# Binding a nanobody to ribosomal protein bS20

The target was bS20 from Planctomycetota, a protein of the small ribosomal subunit. Its site was mostly helical, mixing arginines and a histidine with nonpolar side chains.

Target sequence: MPNSNSATKRLRQNVTRRDRNRAVKSDLRTQLRKVHAAVAAGDVATAEAEFIVVAKKLDQAGSSKIMHRNTASRTKSRLQKAIKAVKQKAAQ

Starting nanobody: QVQLVETGGGLVQPGGSLKLSCAASGSTFGIDDMGWYRQAPGKQRELVATMTNGGGIKSEDSVKGRFTISRDNAKNTVYLQMNSLKPEDTAVYYCNALIDRGAYDYYWGQGTQVTVSS

Co-folded model of the target and the binder:
């Protein structure tokens, strides 16, 4: 039987999953903001260091479906391009 | 290609109030989160408050009850009402916006100075 114990377990699991997903999304947004701030400031060293962290988080969010996989991939690719552009400008 | 322009900063005495405004212009389709961060000299930029397109609010514990974030989505503008200001609130306040158009693009304003001093 899908009895009251099964329904209660499902409700608890849904609340816990929602809270975890919200925390993951919040952390991801924090890391993305750091990379974008470093890019805007022309700070290549910080942008590259923070990109390594956020790229892993984007891959994890895409894999866990917290973020659409294509959104995660495009966000990562655009950040890589932005960092490359700042690096090229600094080398000139 | 989004520009964020902050206004409303200034010098205020402890206990005073200020209201910051930030308007987004340019290619603003897809704006989701908008909010406020601050950076004091020698410190990292930190969250003050953000609001999602749907009205969800996240704010730093130290400003809860004193600062109120609000938005006018039709004008792509976010506000920060700051009451009961303290010297530790002194910082450059930065507007931030997330634009979701198939990728997450974050934009920062140039900042507005808030100074709380006698």
């Amino acid at each position: 039987m899908p009895n009251s114990n099964s329904a209660t377990k499902r409700l608890r699991q849904n609340v816990t999953r929602r809270d975890r997903n919200r925390a993951v999304k919040s952390d991801l947004r924090t890391q993305l903001r750091k990379v974008h701030a470093a890019v805007a400031a022309g700070d290549v060293a910080t942008a590259e260091a923070e990109f390594i962290v956020v790229a892993k988080k984007l891959d994890q969010a895409g894999s866990s479906k917290i973020m659409h996989r294509n959104t995660a991939s495009r966000t990562k690719s655009r950040l890589q391009k932005a960092i490359k552009a700042v690096k090229q400008k600094a080398a000139q | 290609q989004v520009q964020l322009v902050e206004t409303g900063g200034g010098l205020v005495q402890p206990g005073g109030s200020l209201k910051l405004s930030c308007a987004a212009s340019g290619s603003t389709f897809g704006i989701d989160d908008m909010g406020w961060y601050r950076q004091a000299p020698g410190k990292q930029r930190e969250l003050v408050a953000t609001m999602t397109n749907g009205g969800g609010i996240k704010s730093e514990d130290s400003v809860k009850g004193r600062f109120t974030i609000s938005r006018d989505n039709a004008k792509n503008t976010v506000y920060l009402q700051m009451n009961s200001l303290k010297p530790e609130d002194t910082a450059v306040y930065y507007c931030n916006a997330l634009i979701d158009r198939g990728a997450y693009d974050y934009y920062w304003g140039q900042g507005t100075q808030v100074t709380v001093s006698s």

All structures were models, and every effect on binding is a prediction drawn from them, not a measurement. Numbering is sequential along each chain and follows no antibody scheme. Edits were always made to the nanobody, and each variant was compared with the parent sequence, the best design up to that point.

## Trial 1

K58->E + N96->W + L98->D changed a CDR2 lysine hydrogen-bonded to target S26, a CDR3 asparagine hydrogen-bonded to target R33, and a CDR3 leucine that grazed target R29. The variant was predicted to bind much more weakly. No reliable pose emerged, so the loss could not be traced to one edit.

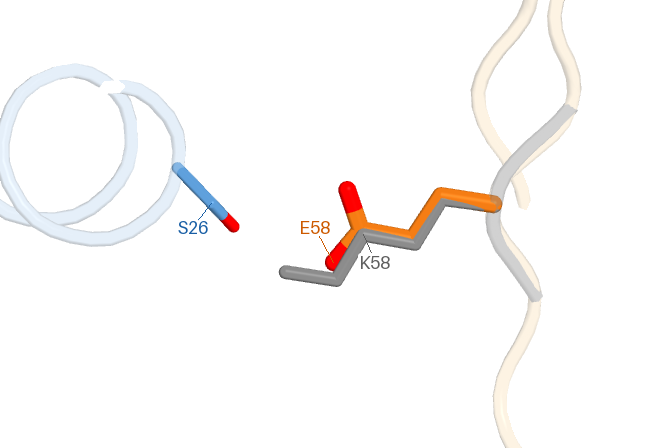
K58->E near target S26, overlaid on the parent's pose, with the old side chain gray, the new one orange and the target blue. Only one of the repeated predictions is pictured each time, with dashes for its possible hydrogen bonds; the text goes by what most predictions agree on, which may be fewer bonds.

## Trial 2

D33->Q + K58->N + A103->L altered CDR1's salt bridge to target R29, the lysine bonded to S26, and a CDR3 alanine nestled against target R74, T75 and R78. The predicted effect was strongly negative. The complex could not be modeled with confidence, though lost charge pairing and crowding by leucine were plausible causes.

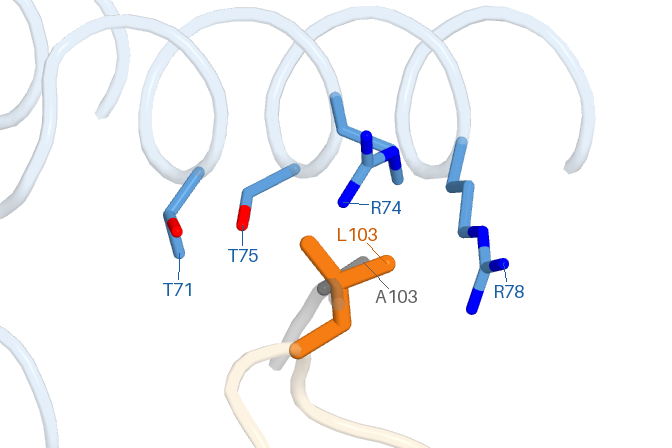
A103->L beside target T71, R74, T75 and R78.

## Trial 3

D100->E + G102->D + A103->G lay within CDR3. D100 had no lasting contact, G102's backbone hydrogen-bonded to target R74, and A103 rested alongside. The variant was predicted to bind worse. Its pose was uncertain, leaving the cause open.

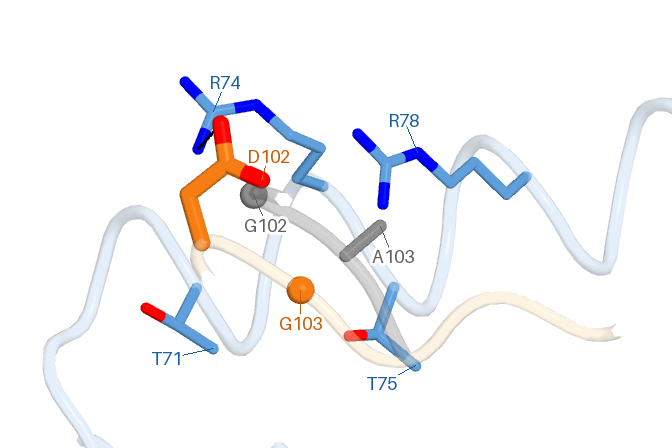
G102->D + A103->G near target T71, R74, T75 and R78.

## Trial 4

D100->E + Y104->P + D105->W again changed the noncontacting D100. Y104 had lain against target L32, M67 and T71, its backbone bonded to T75, while D105 formed a salt bridge with target R78. The variant was predicted to bind far more tightly and became the parent sequence.

W105 spread across target H36, R78, L79 and A82, P104 touched the target only lightly, and E100 made no steady contact. Binder Y106 gained a backbone hydrogen bond to H36, and binder Y107 a hydrogen bond to R78. Binder D33 lost its salt bridge, and A103 its contact with R78. Burying an indole on a partly nonpolar patch, with proline stiffening the loop, may have outweighed the lost charge pairs, although no edit was isolated.

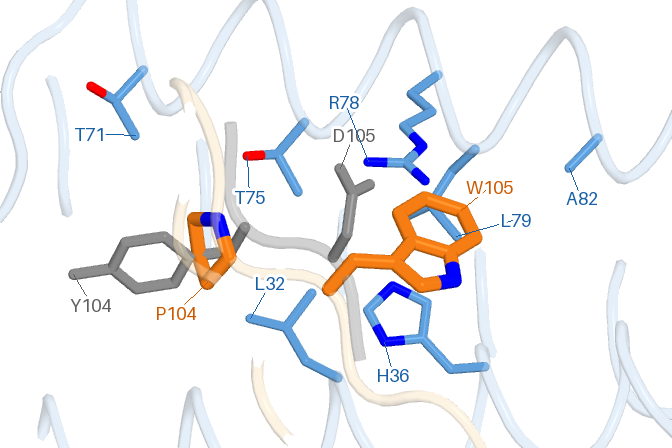
Y104->P + D105->W among target L32, H36, T75, R78, L79 and A82.

## Trial 5

N96->D + A103->P + Y106->Q replaced a hydrogen-bond partner of target R33, the alanine against R74 and T75, and a CDR3 tyrosine lying across target R29, L32, R33 and H36. The combination was predicted to be highly damaging. No dependable pose was found; losing the ring's broad contact was one possible cause.

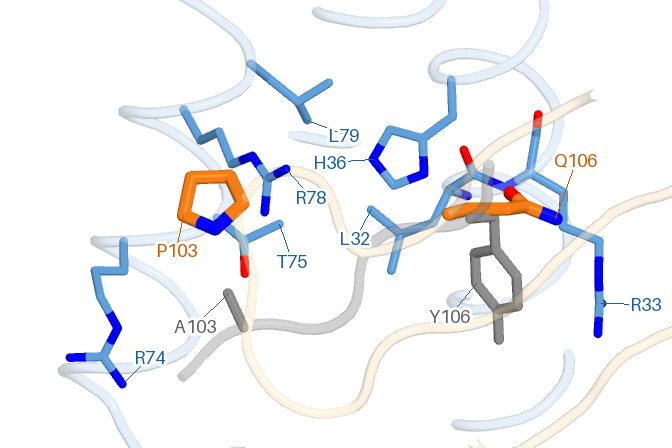
Y106->Q + A103->P overlaid on the parent's pose near target L32, R33, H36, R74 and T75.

## Trial 6

G102->A + Y106->D + Y107->I changed the glycine bonded to target R74, the tyrosine beside H36, and the tyrosine bonded to R78. Predicted binding was much worse, and the pose was unresolved. Aspartate complements arginine's charge but probably could not replace an aromatic face.

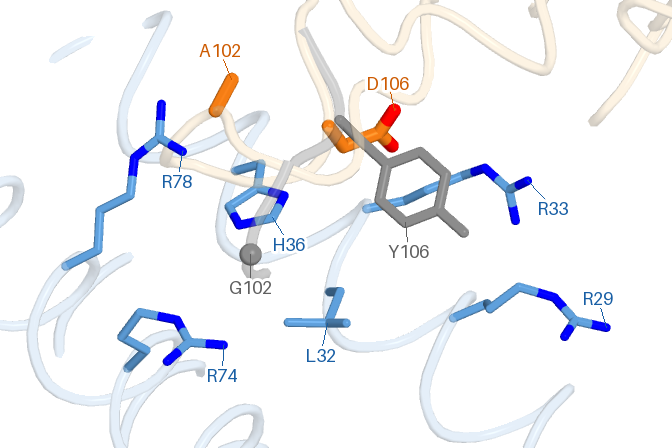
Y106->D + G102->A overlaid on the parent's pose near target R29, L32, R33, H36 and R74.

## Trial 7

N96->R + G102->L + Y106->R replaced hydrogen-bond partners of target R33, R74 and H36, respectively. The predicted effect was severely negative. The model settled on no clear arrangement, but the added positive charges may have been repelled by the target's arginines.

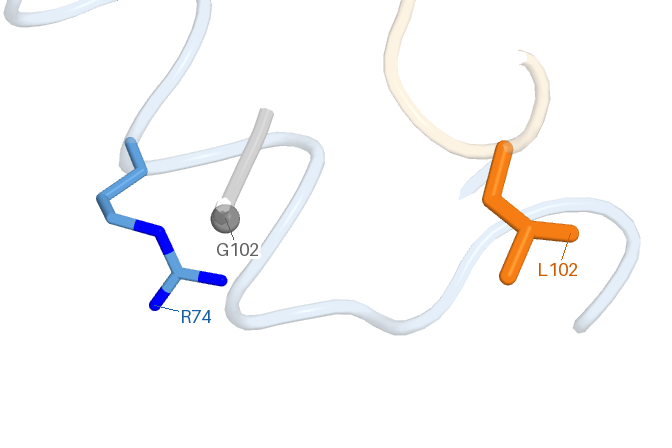
G102->L overlaid on the parent's pose near target R74.

## Trial 8

N53->S + N96->E + I99->V changed the asparagine bonded to target R33, along with CDR2 and CDR3 residues that lacked stable contacts. The variant was predicted to bind better, and all three edits were carried forward.

E96 formed a salt bridge with R33, while S53 and V99 still made no steady contact. Binder P104 gained contact with target R29, and binder G102 lost its bond to R74. Upgrading a neutral hydrogen bond to a charge pair was the likeliest benefit. Aspartate in trial 5 had offered the same charge, but with shorter reach and different accompanying edits.

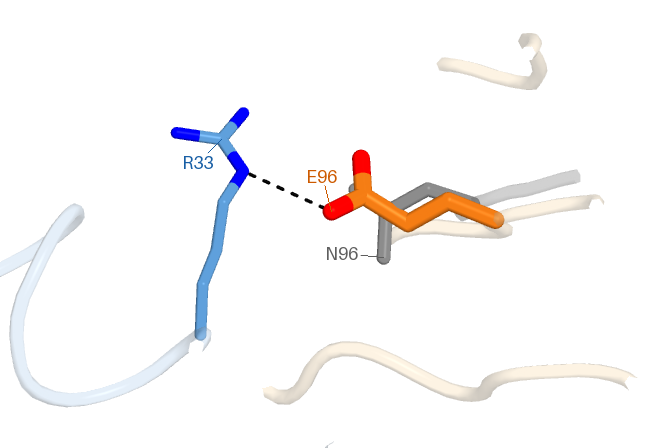
N96->E beside target R33.

## Trial 9

T52->S removed a methyl group from a CDR2 residue with no persistent target contact. The edit was predicted to be tolerated, with essentially no change in binding, and the parent sequence was kept. S52 likewise made no lasting contact. Framework residue W108 lost its hydrogen bond to the backbone of target R33, without evident cost.

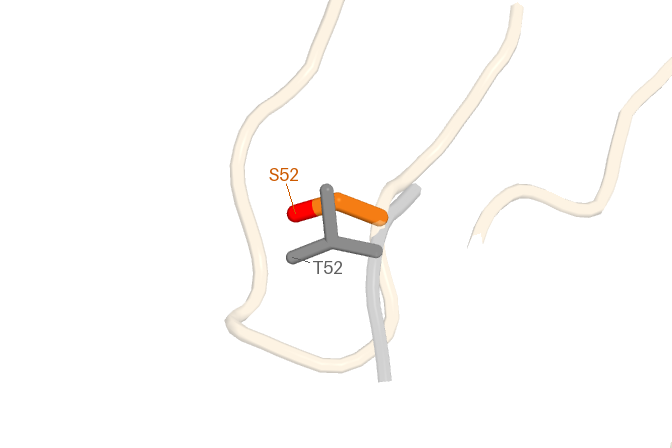
T52->S, with no target residue close enough to be drawn.

## Trial 10

E96->L exchanged the glutamate paired with target R33 for a nonpolar residue of similar size. The variant was predicted to bind far more weakly, and no trustworthy pose remained. This lone edit supported the inference that R33 needed a polar partner here, which leucine could not supply.

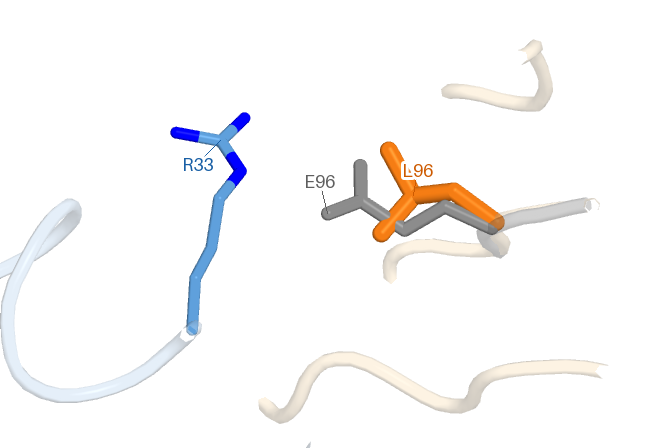
E96->L overlaid on the parent's pose beside target R33.

## Trial 11

W105->Y + Y106->E + Y107->D rewrote CDR3's aromatic stretch. W105 had covered target H36, R78 and L79, Y106 had spanned R29, L32, R33 and H36, and Y107 had bonded to R78. The edits were predicted to be very damaging. The pose was indeterminate, but the result suggested that extra negative charge could not substitute for close aromatic contact.

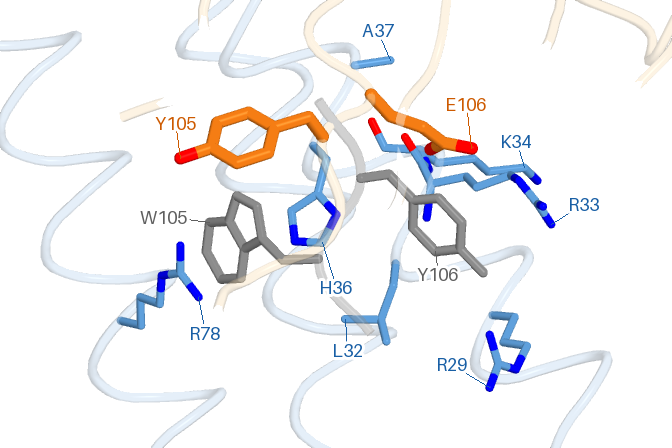
Y106->E + W105->Y overlaid on the parent's pose near target R29, L32, R33, H36 and R78.

## Trial 12

A103->G removed a methyl group resting against target T75. The predicted effect was positive, and the edit entered the parent sequence.

G103 only brushed target T71 and T75, while binder P104 gained contact with target M67. Glycine's small size and backbone freedom may have let the neighboring proline settle. The same edit had been part of the weaker variant in trial 3, where the companion edits and the surrounding loop differed.

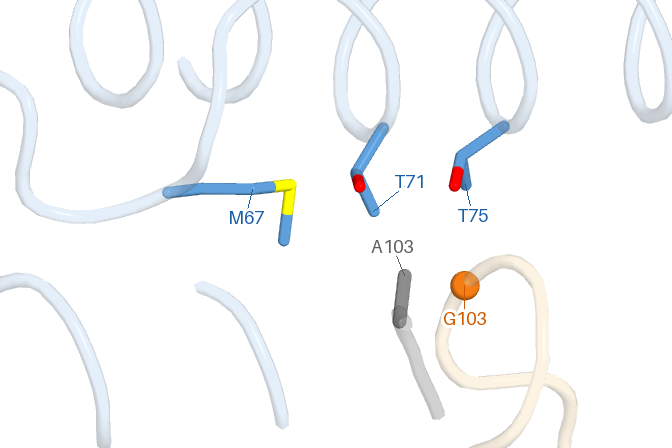
A103->G near target M67, T71 and T75.

## Trial 13

G103->D + Y106->S + Y107->K changed the glycine skimming target T71 and T75, the tyrosine spanning R29, L32, R33 and H36, and the tyrosine bonded to R78. The variant was predicted to bind much worse and could not be placed reliably. Serine offered little surface, and lysine may have been repelled by R78.

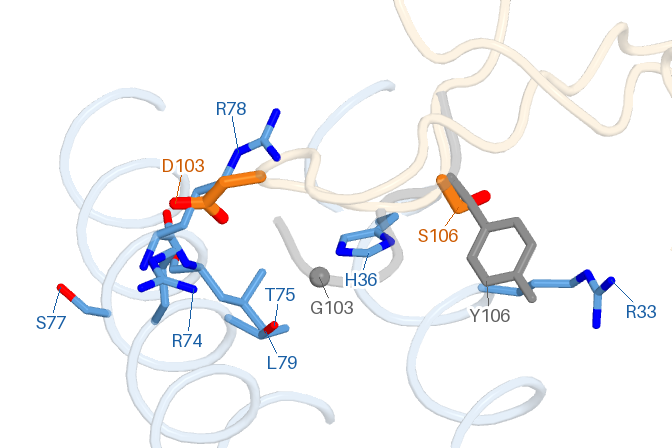
Y106->S + G103->D overlaid on the parent's pose near target R33, H36, R74, T75 and R78.

## Trial 14

P104->E replaced the proline seated against target L32 and M67. The predicted effect was strongly negative. E104 did form a salt bridge with target R29, but this apparently failed to repay the loss of proline's nonpolar contact and backbone constraint.

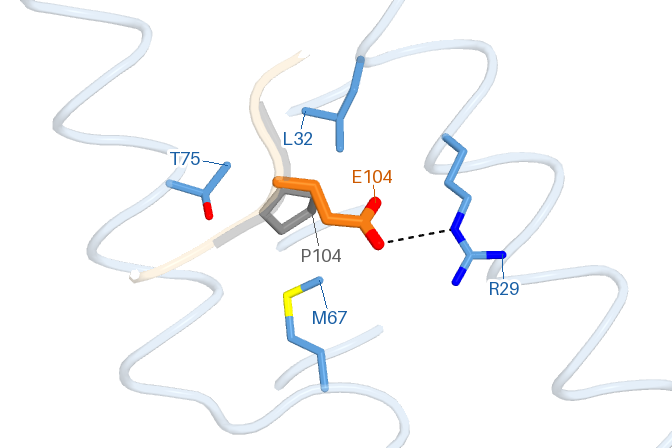
P104->E among target R29, L32, M67 and T75.

## Trial 15

E96->Y + G103->V + W105->V altered the salt bridge to target R33, the glycine near T71 and T75, and the tryptophan covering H36, R78, L79 and A82. The variant was predicted to bind far more weakly.

The pose shifted. Y96 leaned on R33 without pairing its charge, and both valines made only glancing contacts. Binder D32 and D33 gained salt bridges to target R29, and binder Y37 reached target A37, but P104 left L32 and M67, and Y106 left R29. The new contacts seemingly could not offset the disrupted CDR3 fit.

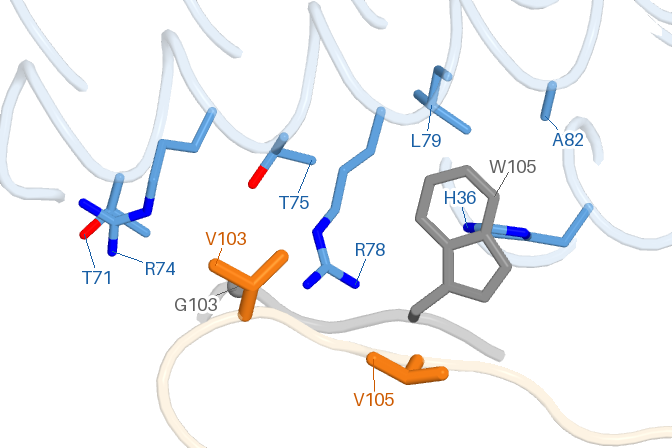
W105->V + G103->V near target H36, T71, T75, R78, L79 and A82.

## Trial 16

P104->V + W105->Q + Y106->W changed the proline against target L32 and M67 and the adjacent aromatics flanking H36. The combination was predicted to be severely damaging. With no credible pose, the result could not show whether tryptophan alone would suit position 106.

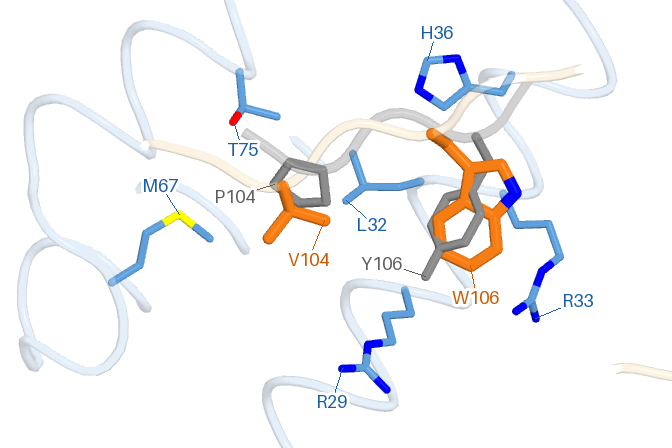
Y106->W + P104->V near target R29, L32, R33, H36, M67 and T75.

## What the target wants from a binder

The best design came from trial 12 and was predicted to bind far better than the starting nanobody, with a confidently modeled interface.

Final sequence: QVQLVETGGGLVQPGGSLKLSCAASGSTFGIDDMGWYRQAPGKQRELVATMTSGGGIKSEDSVKGRFTISRDNAKNTVYLQMNSLKPEDTAVYYCEALVERGGPWYYWGQGTQVTVSS

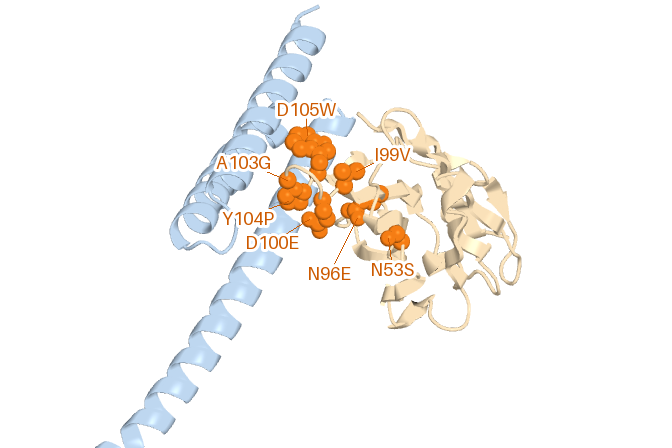
The final complex, with the target pale blue, the binder pale orange and the side chains that differ from the start shown as orange spheres.

The predictions favored a CDR3 that combined broad aromatic contact with well-placed acids. Binder W105 covered target H36, R78, L79 and A82, while Y106 lay across R29, L32, R33 and H36, and Y107 hydrogen-bonded to R78. Every variant that replaced Y106 was predicted to bind far worse, although each carried other edits. Just before this stretch, the models preferred glycine at 103 and proline at 104, the latter against target L32 and M67.

Target R33 was best served by glutamate at binder position 96, with the unedited framework residues Y37 and W108 adding hydrogen bonds and close contact. Binder E100 paired with target R29 in the final model, but its contribution was never isolated.

The predictions argued against a nonpolar residue at 96, an acid at 104, and, less directly, added positive charge or the loss of CDR3's aromatics. Even on this arginine-rich surface, negative charge appeared useful only where it preserved the loop's nonpolar fit.